# Designing a minibinder against ribonuclease P protein component 1

The target was ribonuclease P protein component 1 from the Asgard group.

Target sequence: MTITPRNLIGHELVGLKAHVCDSRDPTLICRSGKIIGESKEMITLDTDTGNVLLPKSVCVFDITLPDRTVVRVDGEYLQGRPEDRLKKRLSRRW

Starting binder sequence: GLNPDNLIRLTFIIEDKHGNVLETIVVDVDADDHRRQRREWRRAKRRARRLAGSHYFLIAIVPRLQ

The two are predicted to dock like this:
């Protein structure tokens, strides 16, 4: 399945590049790298200065898709596992 | 002010809870003006809430810089 801006929330994120374009924790802003790990609430980002653990709910992410499209998405939309995120969208819970 | 050599075009896409696109908003901003980009994101969220209520979905397409 091709990853698109509209289906990104239902796709596993490990392997994609991410950039933190905004966050309630200002120390996280501009952190950038490859997503190497993901849990329900956290993203682990492999950066030039080491691994950074990012709470999804406090960040707005720029995600680079395989076709090089960059999608800005609120991290609240990325909470949970891919299958649960898709269910949330379809079940009218956001 | 704006620096035309460093602009990015943010395309906000607002959807309702059913996945229908309600509105598309285009804003040209300086790629390094993070305060302005944050303001535009907040403005788009307010617009989305007005159009779709509390069950809105908002993303933005961020083109690569040349």

Nothing here was measured: all structures and outcomes are computed predictions.

## Variant 1: L10A, K45S, L58F, I59V

The predicted outcome of L10A, K45S, L58F and I59V was a large loss of binding relative to the starting design. Binder Lys45 had formed a salt bridge with target Asp74, and binder Ile59 had rested against target Pro5, Val71 and Val73. Serine lacks the charge and valine is smaller, so both contacts may have suffered, but the variant could not be placed reliably on the target.

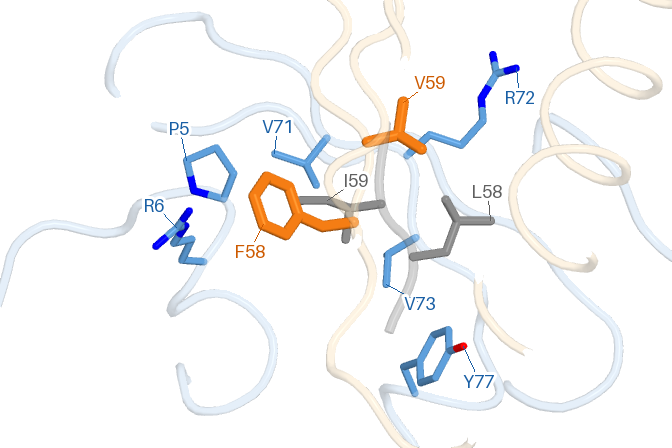
I59V and L58F near target Pro5, Val71, Val73 and Tyr77, with old side chains gray, new ones orange and target residues blue. Here and below, any dashes link polar atoms that lie close in one sampled model; the text follows the consensus of the predictions, so the two can differ.

## Variant 2: R38Y, H55Q, L58E, R64E

R38Y, H55Q, L58E and R64E, applied to the starting design, yielded a far looser predicted binder. No dependable complex emerged. Tyrosine could not keep binder Arg38's salt bridge to target Asp22, and L58E put a charge in the binder's third strand, which ran along the target. Either could have contributed.

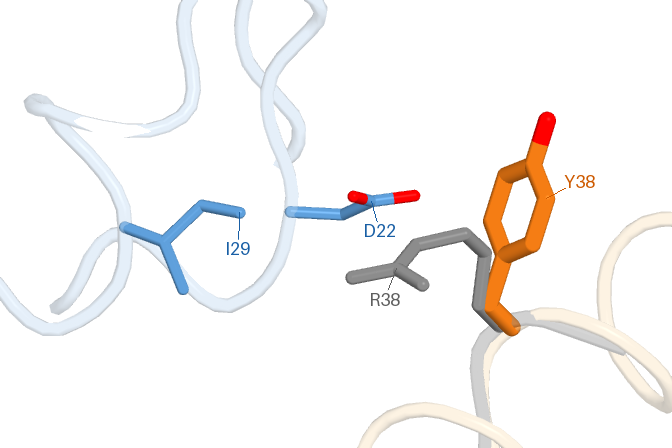
R38Y, laid onto the earlier pose, near target Asp22 and Ile29.

## Variant 3: I59A, A60V, R64K

The binder bearing I59A, A60V and R64K was predicted to engage the target more tightly than the starting design did. The pose shifted, and the third strand's pairing slipped by one residue. The backbone hydrogen bond with target Arg72 passed from binder position 60 to Ala59, and that with target Val70 from binder Val62 to Ile61.

Binder Leu58 and Val60 now lay against target Pro5, and binder Tyr56 took over from Phe57 against target Ile9, Tyr77 and Arg89. Binder Arg64 had sat beside the like-charged target Arg68, whereas Lys64 made no lasting contact. Better packing or less repulsion may explain the gain. All three changes were carried forward.

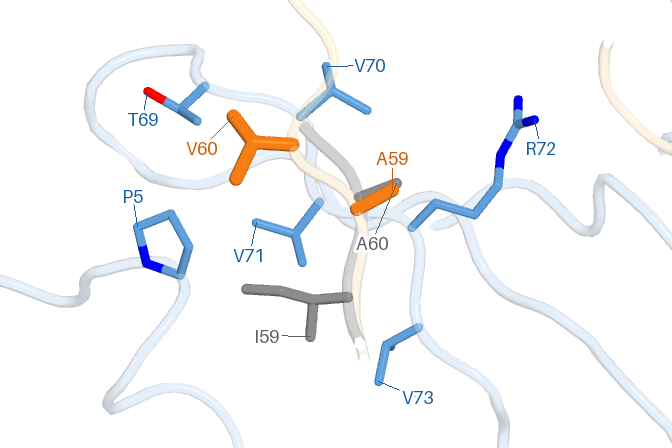
I59A and A60V beside target Pro5, Val70, Val71 and Arg72.

## Variant 4: W41F, R49E, L58I

For the W41F, R49E and L58I variant, predicted binding was far weaker than that of the best design so far. Binder Trp41 had covered target Val60, Arg72, Val73 and Asp74, while binder Arg49 had no steady partner. Glutamate on this helix may have been repelled by target Asp74 and Glu76, though no reliable pose was available to confirm it.

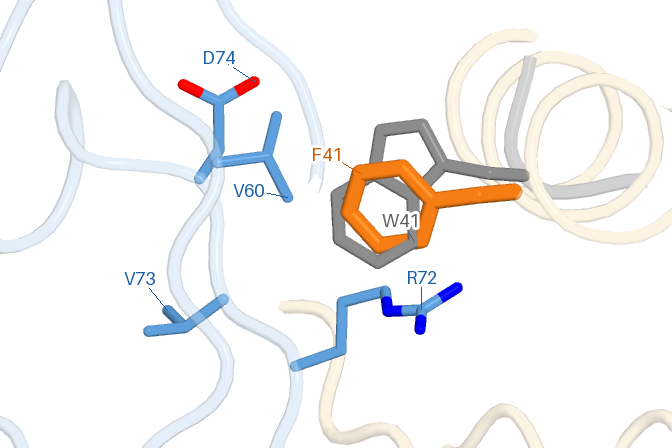
W41F, superimposed on the earlier pose, with target Val60, Arg72, Val73 and Asp74.

## Variant 5: W41F, S54F, L58I

The computed outcome of W41F, S54F and L58I was no real change in binding. Binder Phe41 kept most of tryptophan's contacts, binder Phe54 reached target Arg92 and Arg93, and binder Ile58 added target Val73. These contacts brought no net benefit, and the changes were not kept. Since variant 4 shared W41F and L58I, its loss probably reflected R49E, unless S54F compensated here.

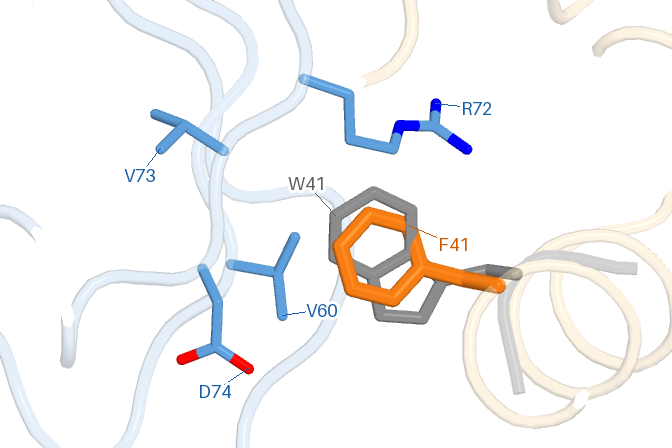
W41F against target Val60, Arg72, Val73 and Asp74.

## Variant 6: R38E, K45V, Y56F, A59L

R38E, K45V, Y56F and A59L yielded a much looser modelled binder. Its placement was uncertain, but the old contacts suggested a charge problem: R38E put an acid near target Asp22, and K45V removed the salt bridge to target Asp74. The lost hydroxyl at binder position 56 and added bulk at 59 could not be judged separately.

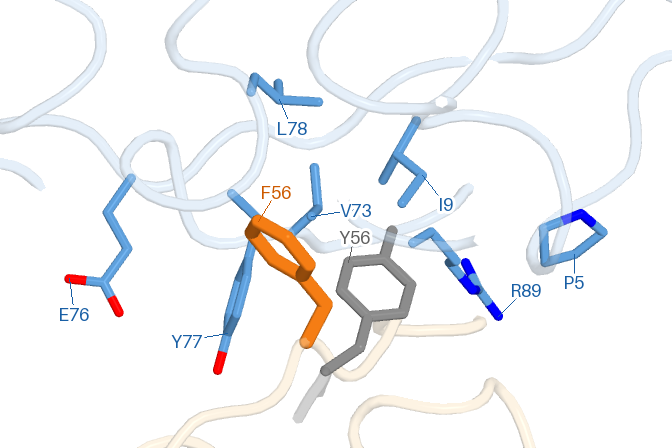
Y56F, laid onto the earlier pose, among target Ile9, Tyr77 and Arg89.

## Variant 7: Q37V, Y56L, V60E

The binder bearing Q37V, Y56L and V60E was expected to engage the target far less tightly than the best design so far. It found no convincing pose. Valine could not replace binder Gln37's hydrogen bond to target Arg72, Y56L removed the ring lying against target Ile9 and Tyr77, and V60E brought a charge to the nonpolar target Pro5.

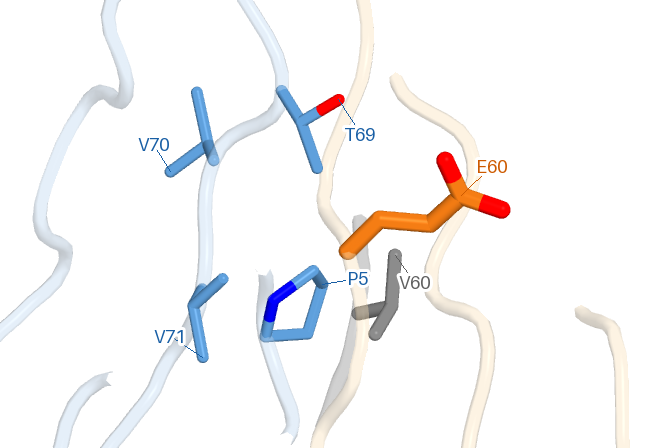
V60E near target Pro5, Thr69, Val70 and Val71.

## Variant 8: K17A, H55D, Y56R, A59L

With K17A, H55D, Y56R and A59L, predicted binding was far weaker than that of the best design so far. Binder Lys17 and His55 had only grazed the target. With no trustworthy complex, plausible causes included Y56R, which set a positive charge near target Ile9 and Arg89, and A59L, which may have disturbed the strand pairing.

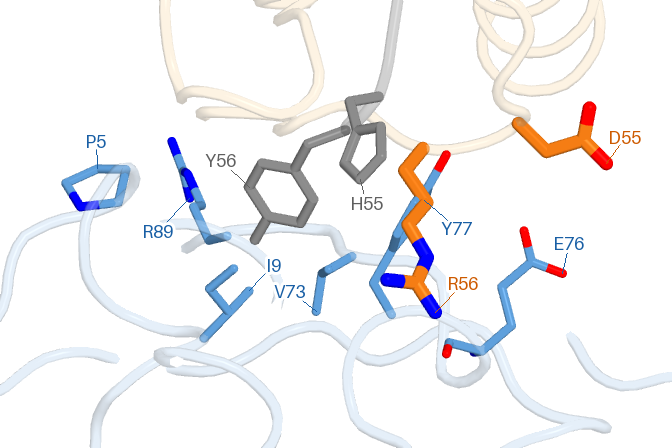
Y56R and H55D, overlaid on the earlier pose, near target Ile9, Tyr77 and Arg89.

## Variant 9: L58Y, A59W, I61Y

The predicted outcome of L58Y, A59W and I61Y was a large loss of binding. Binder Leu58 had touched target Pro5 and Val71, while binder Ala59 and Ile61 had paired with the backbone of target Arg72 and Val70. Paired strands must lie close together, so three bulky rings may not have fitted, although the new arrangement remained unresolved.

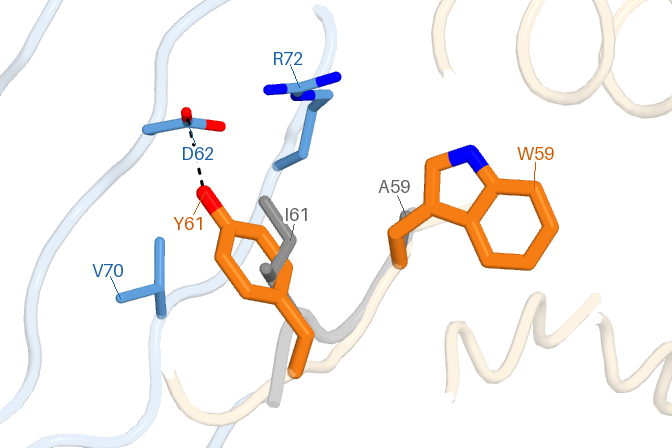
I61Y and A59W beside target Asp62, Val70 and Arg72.

## Variant 10: K17L, V21D, A59S, V60Y

K17L, V21D, A59S and V60Y yielded a far looser predicted binder. It had no well-defined position on the target. Tyrosine may have been too large for binder Val60's place against target Pro5, and serine made the paired strand more polar. The binder's loop residues 17 and 21 had made only faint contacts.

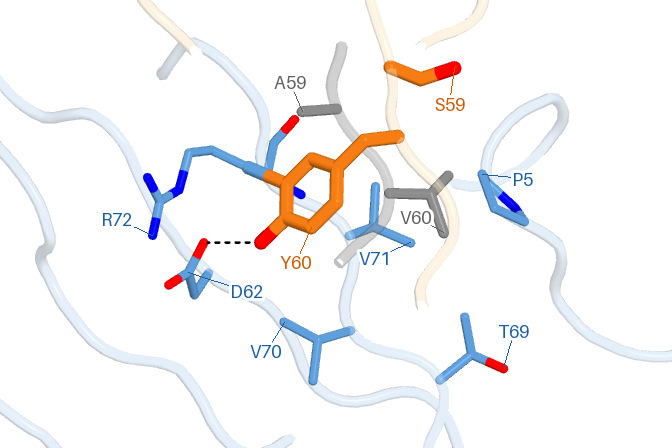
V60Y and A59S near target Pro5, Val70, Val71 and Arg72.

## Variant 11: K17A, W41F, S54F, F57M

The binder bearing K17A, W41F, S54F and F57M was predicted to engage the target more tightly than the best design so far. Binder Phe41 covered the same patch as tryptophan had, and Phe54 leaned on target Tyr77, where serine had made no steady contact. Binder positions 17 and 57 stayed peripheral, although K17A removed a positive charge near target Arg89.

Elsewhere, binder Lys45 and Arg49 gained salt bridges to target Glu76. The added aromatic contact and better charge matching plausibly helped, but no single change could be credited. All four were carried forward.

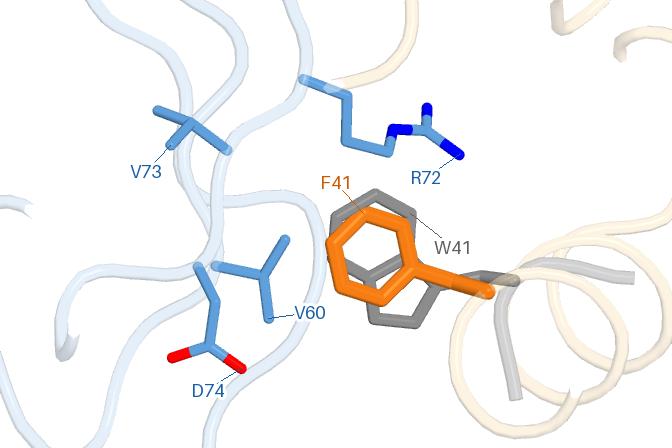
W41F beside target Val60, Arg72, Val73 and Asp74.

## Variant 12: L10D, F41Q, G53H

For the L10D, F41Q and G53H variant, computed binding was much weaker than that of the best design so far. No reliable complex formed. Of the three binder residues, only Phe41 had steadily touched the target, and flexible, polar glutamine was probably a poor substitute for its flat ring. The other changes might have disturbed the binder's fold.

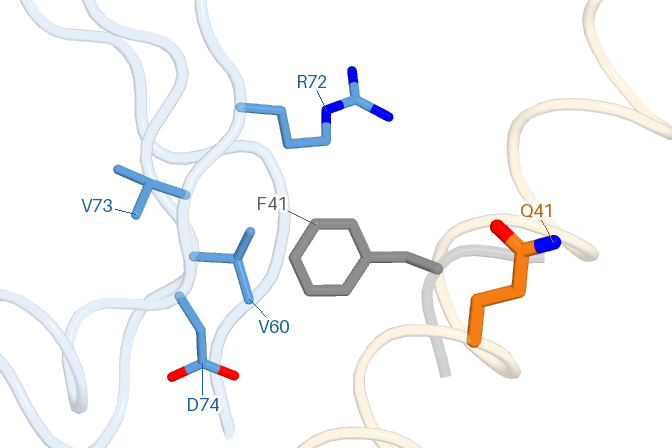
F41Q, laid onto the earlier pose, with target Val60, Arg72, Val73 and Asp74.

## Variant 13: A17E, F54R, V60A

The modelled outcome of A17E, F54R and V60A was a loss of binding. Binder Glu17 gained a backbone hydrogen bond to target Arg92, but binder Arg54 left target Tyr77, and binder Ala60 scarcely reached target Pro5. The salt bridge from binder Arg49 to target Glu76 also disappeared. These losses apparently outweighed the new bond.

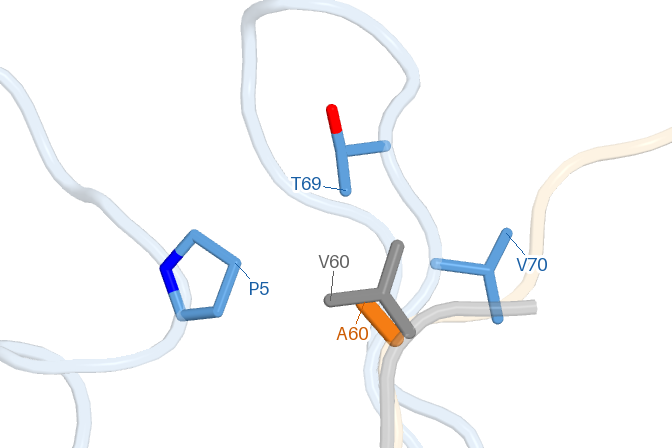
V60A near target Pro5, Thr69 and Val70.

## Variant 14: F12Y, F41W, L58I, A59R

F12Y, F41W, L58I and A59R yielded a far looser predicted binder. Its pose was uncertain. Binder Trp41 and Ile58 had each been tolerated before, and Phe12 had no steady target contact. Suspicion therefore fell on A59R, which put a long, positive side chain opposite target Arg72.

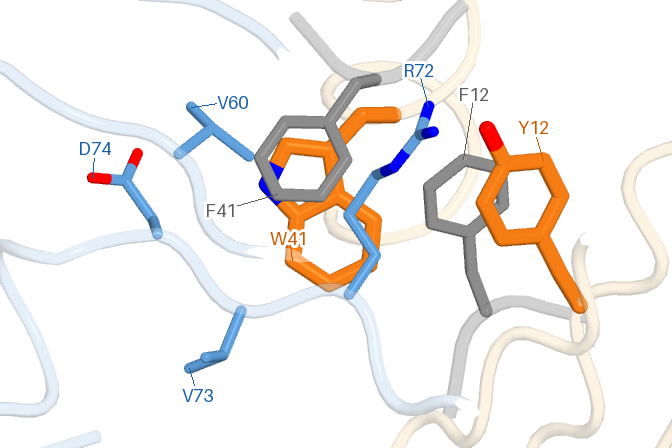
F41W and F12Y, shown with target Val60, Arg72, Val73 and Asp74.

## Variant 15: A17Q, A48E, R49E

The binder bearing A17Q, A48E and R49E was expected to engage the target far less tightly than the best design so far. Binder Ala17 had only brushed the target, but Arg49 had formed a salt bridge with target Glu76. Two adjacent glutamates probably turned that attraction into repulsion, though no dependable structure showed it.

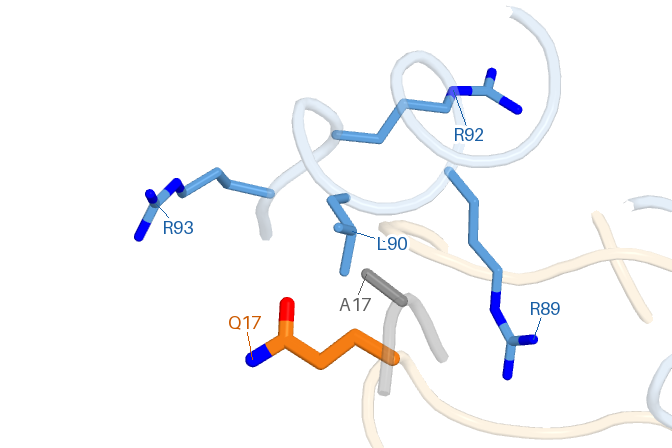
A17Q near target Arg89, Leu90, Arg92 and Arg93.

## Variant 16: R49N, M57R, I61G

With R49N, M57R and I61G, predicted binding was far weaker than that of the best design so far. The variant had no settled pose. R49N removed a charged partner of target Glu76, and M57R added a charge near target Val73. I61G deleted the side chain covering target Val70 and Arg72, and glycine's flexibility may also have loosened the strand.

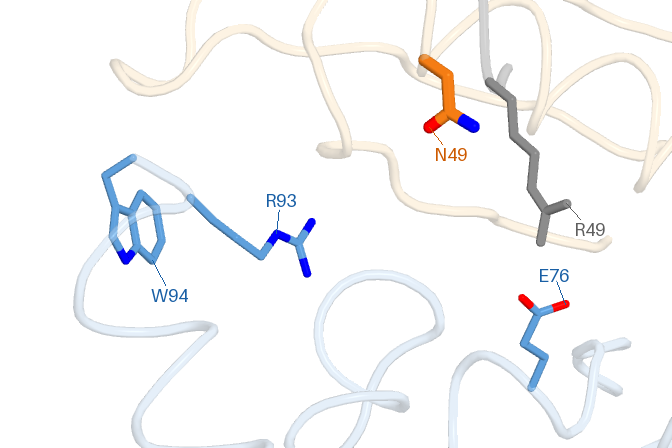
R49N with target Glu76, Arg93 and Trp94.

## Variant 17: V26E, F41R, H55G, L58I

The predicted outcome of V26E, F41R, H55G and L58I was a loss of binding. Binder Arg41 formed salt bridges with target Asp22 and Asp74 but gave up the ring's packing against target Arg72 and Val73, and binder Arg49 lost target Glu76. Binder Gly55 made a backbone hydrogen bond to target Tyr77, binder Ile58 reached target Val73, and binder Glu26 had no steady partner. Exposed salt bridges compete with water, which may be why they did not make up for the lost packing.

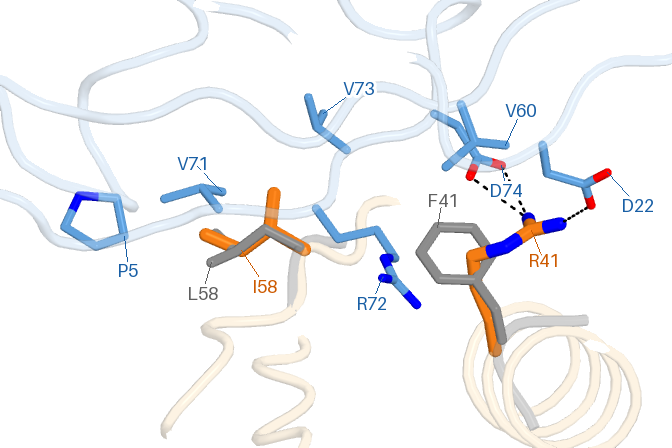
F41R and L58I among target Pro5, Asp22, Val60, Val73 and Asp74.

## Variant 18: L2P, E15L, L58I, V62T

L2P, E15L, L58I and V62T yielded a tighter predicted binder. Binder Ile58 kept target Pro5 and Val71 and added Val73, while binder His55 and Tyr56 gained hydrogen bonds to the backbone of target Arg85 and Arg6, respectively. Binder Pro2 and Thr62 made no lasting contact.

E15L gave up salt bridges to target Arg6 and Arg89, so these appeared dispensable here. Fuller nonpolar packing may have helped, but L58I was never tested alone and had also appeared in variants that did not improve. All four changes were kept.

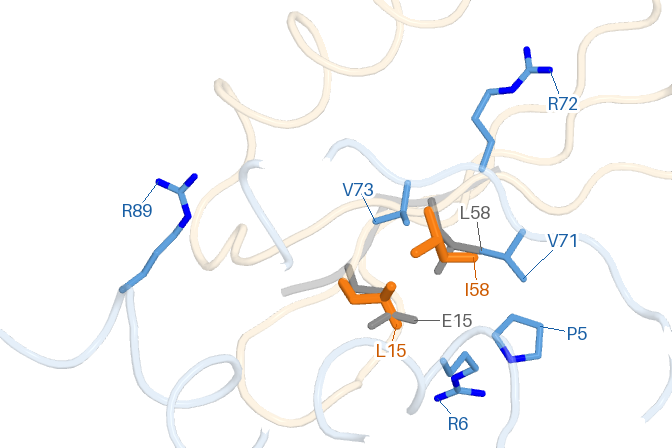
L58I and E15L with target Pro5, Arg6, Val71, Val73 and Arg89.

## The final design

Variant 18, which also carried the changes of variants 3 and 11, was the best overall. Its predicted binding was far better than that of the starting design, and its interface was modelled with confidence.

Final binder sequence: GPNPDNLIRLTFIILDAHGNVLETIVVDVDADDHRRQRREFRRAKRRARRLAGFHYMIAVITPKLQ

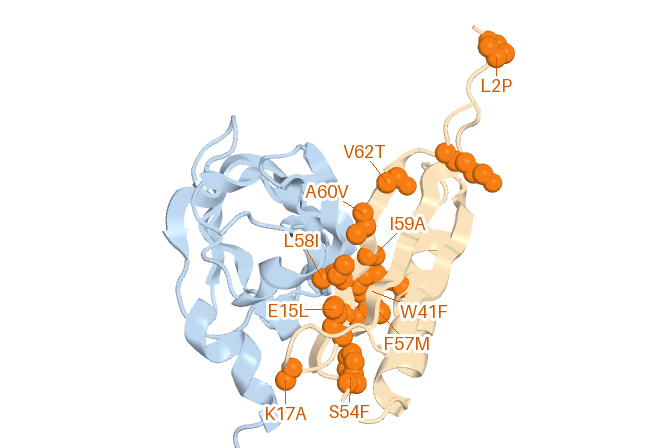
The whole final complex, with the target pale blue, the binder pale orange and side chains that differ from the start as orange spheres.

## What this target wants from a binder

The predictions favored a binder strand paired with the backbone of target Val70 and Arg72, through Ile61 and a small Ala59. Branched nonpolar side chains at binder positions 58 and 60 suited the surface formed by target Pro5, Val71 and Val73.

Around that strand, they favored aromatic rings on the binder: Phe41 over target Val60 and Arg72 to Asp74, Phe54 on target Tyr77, and Tyr56 against target Ile9 and Tyr77. On the binder's helix, positive Lys45 and Arg49 matched target Asp74 and Glu76, while Gln37 and Arg38 met target Arg72 and Asp22.

The predictions disfavored variants with acids at binder positions 38 or 49, polar replacements at 41, bulky rings or charges across 58 to 61, or glycine at 61. Once the strand had shifted, every variant that replaced binder Ala59 fared far worse. Because changes always came in groups, each of these preferences remains an inference.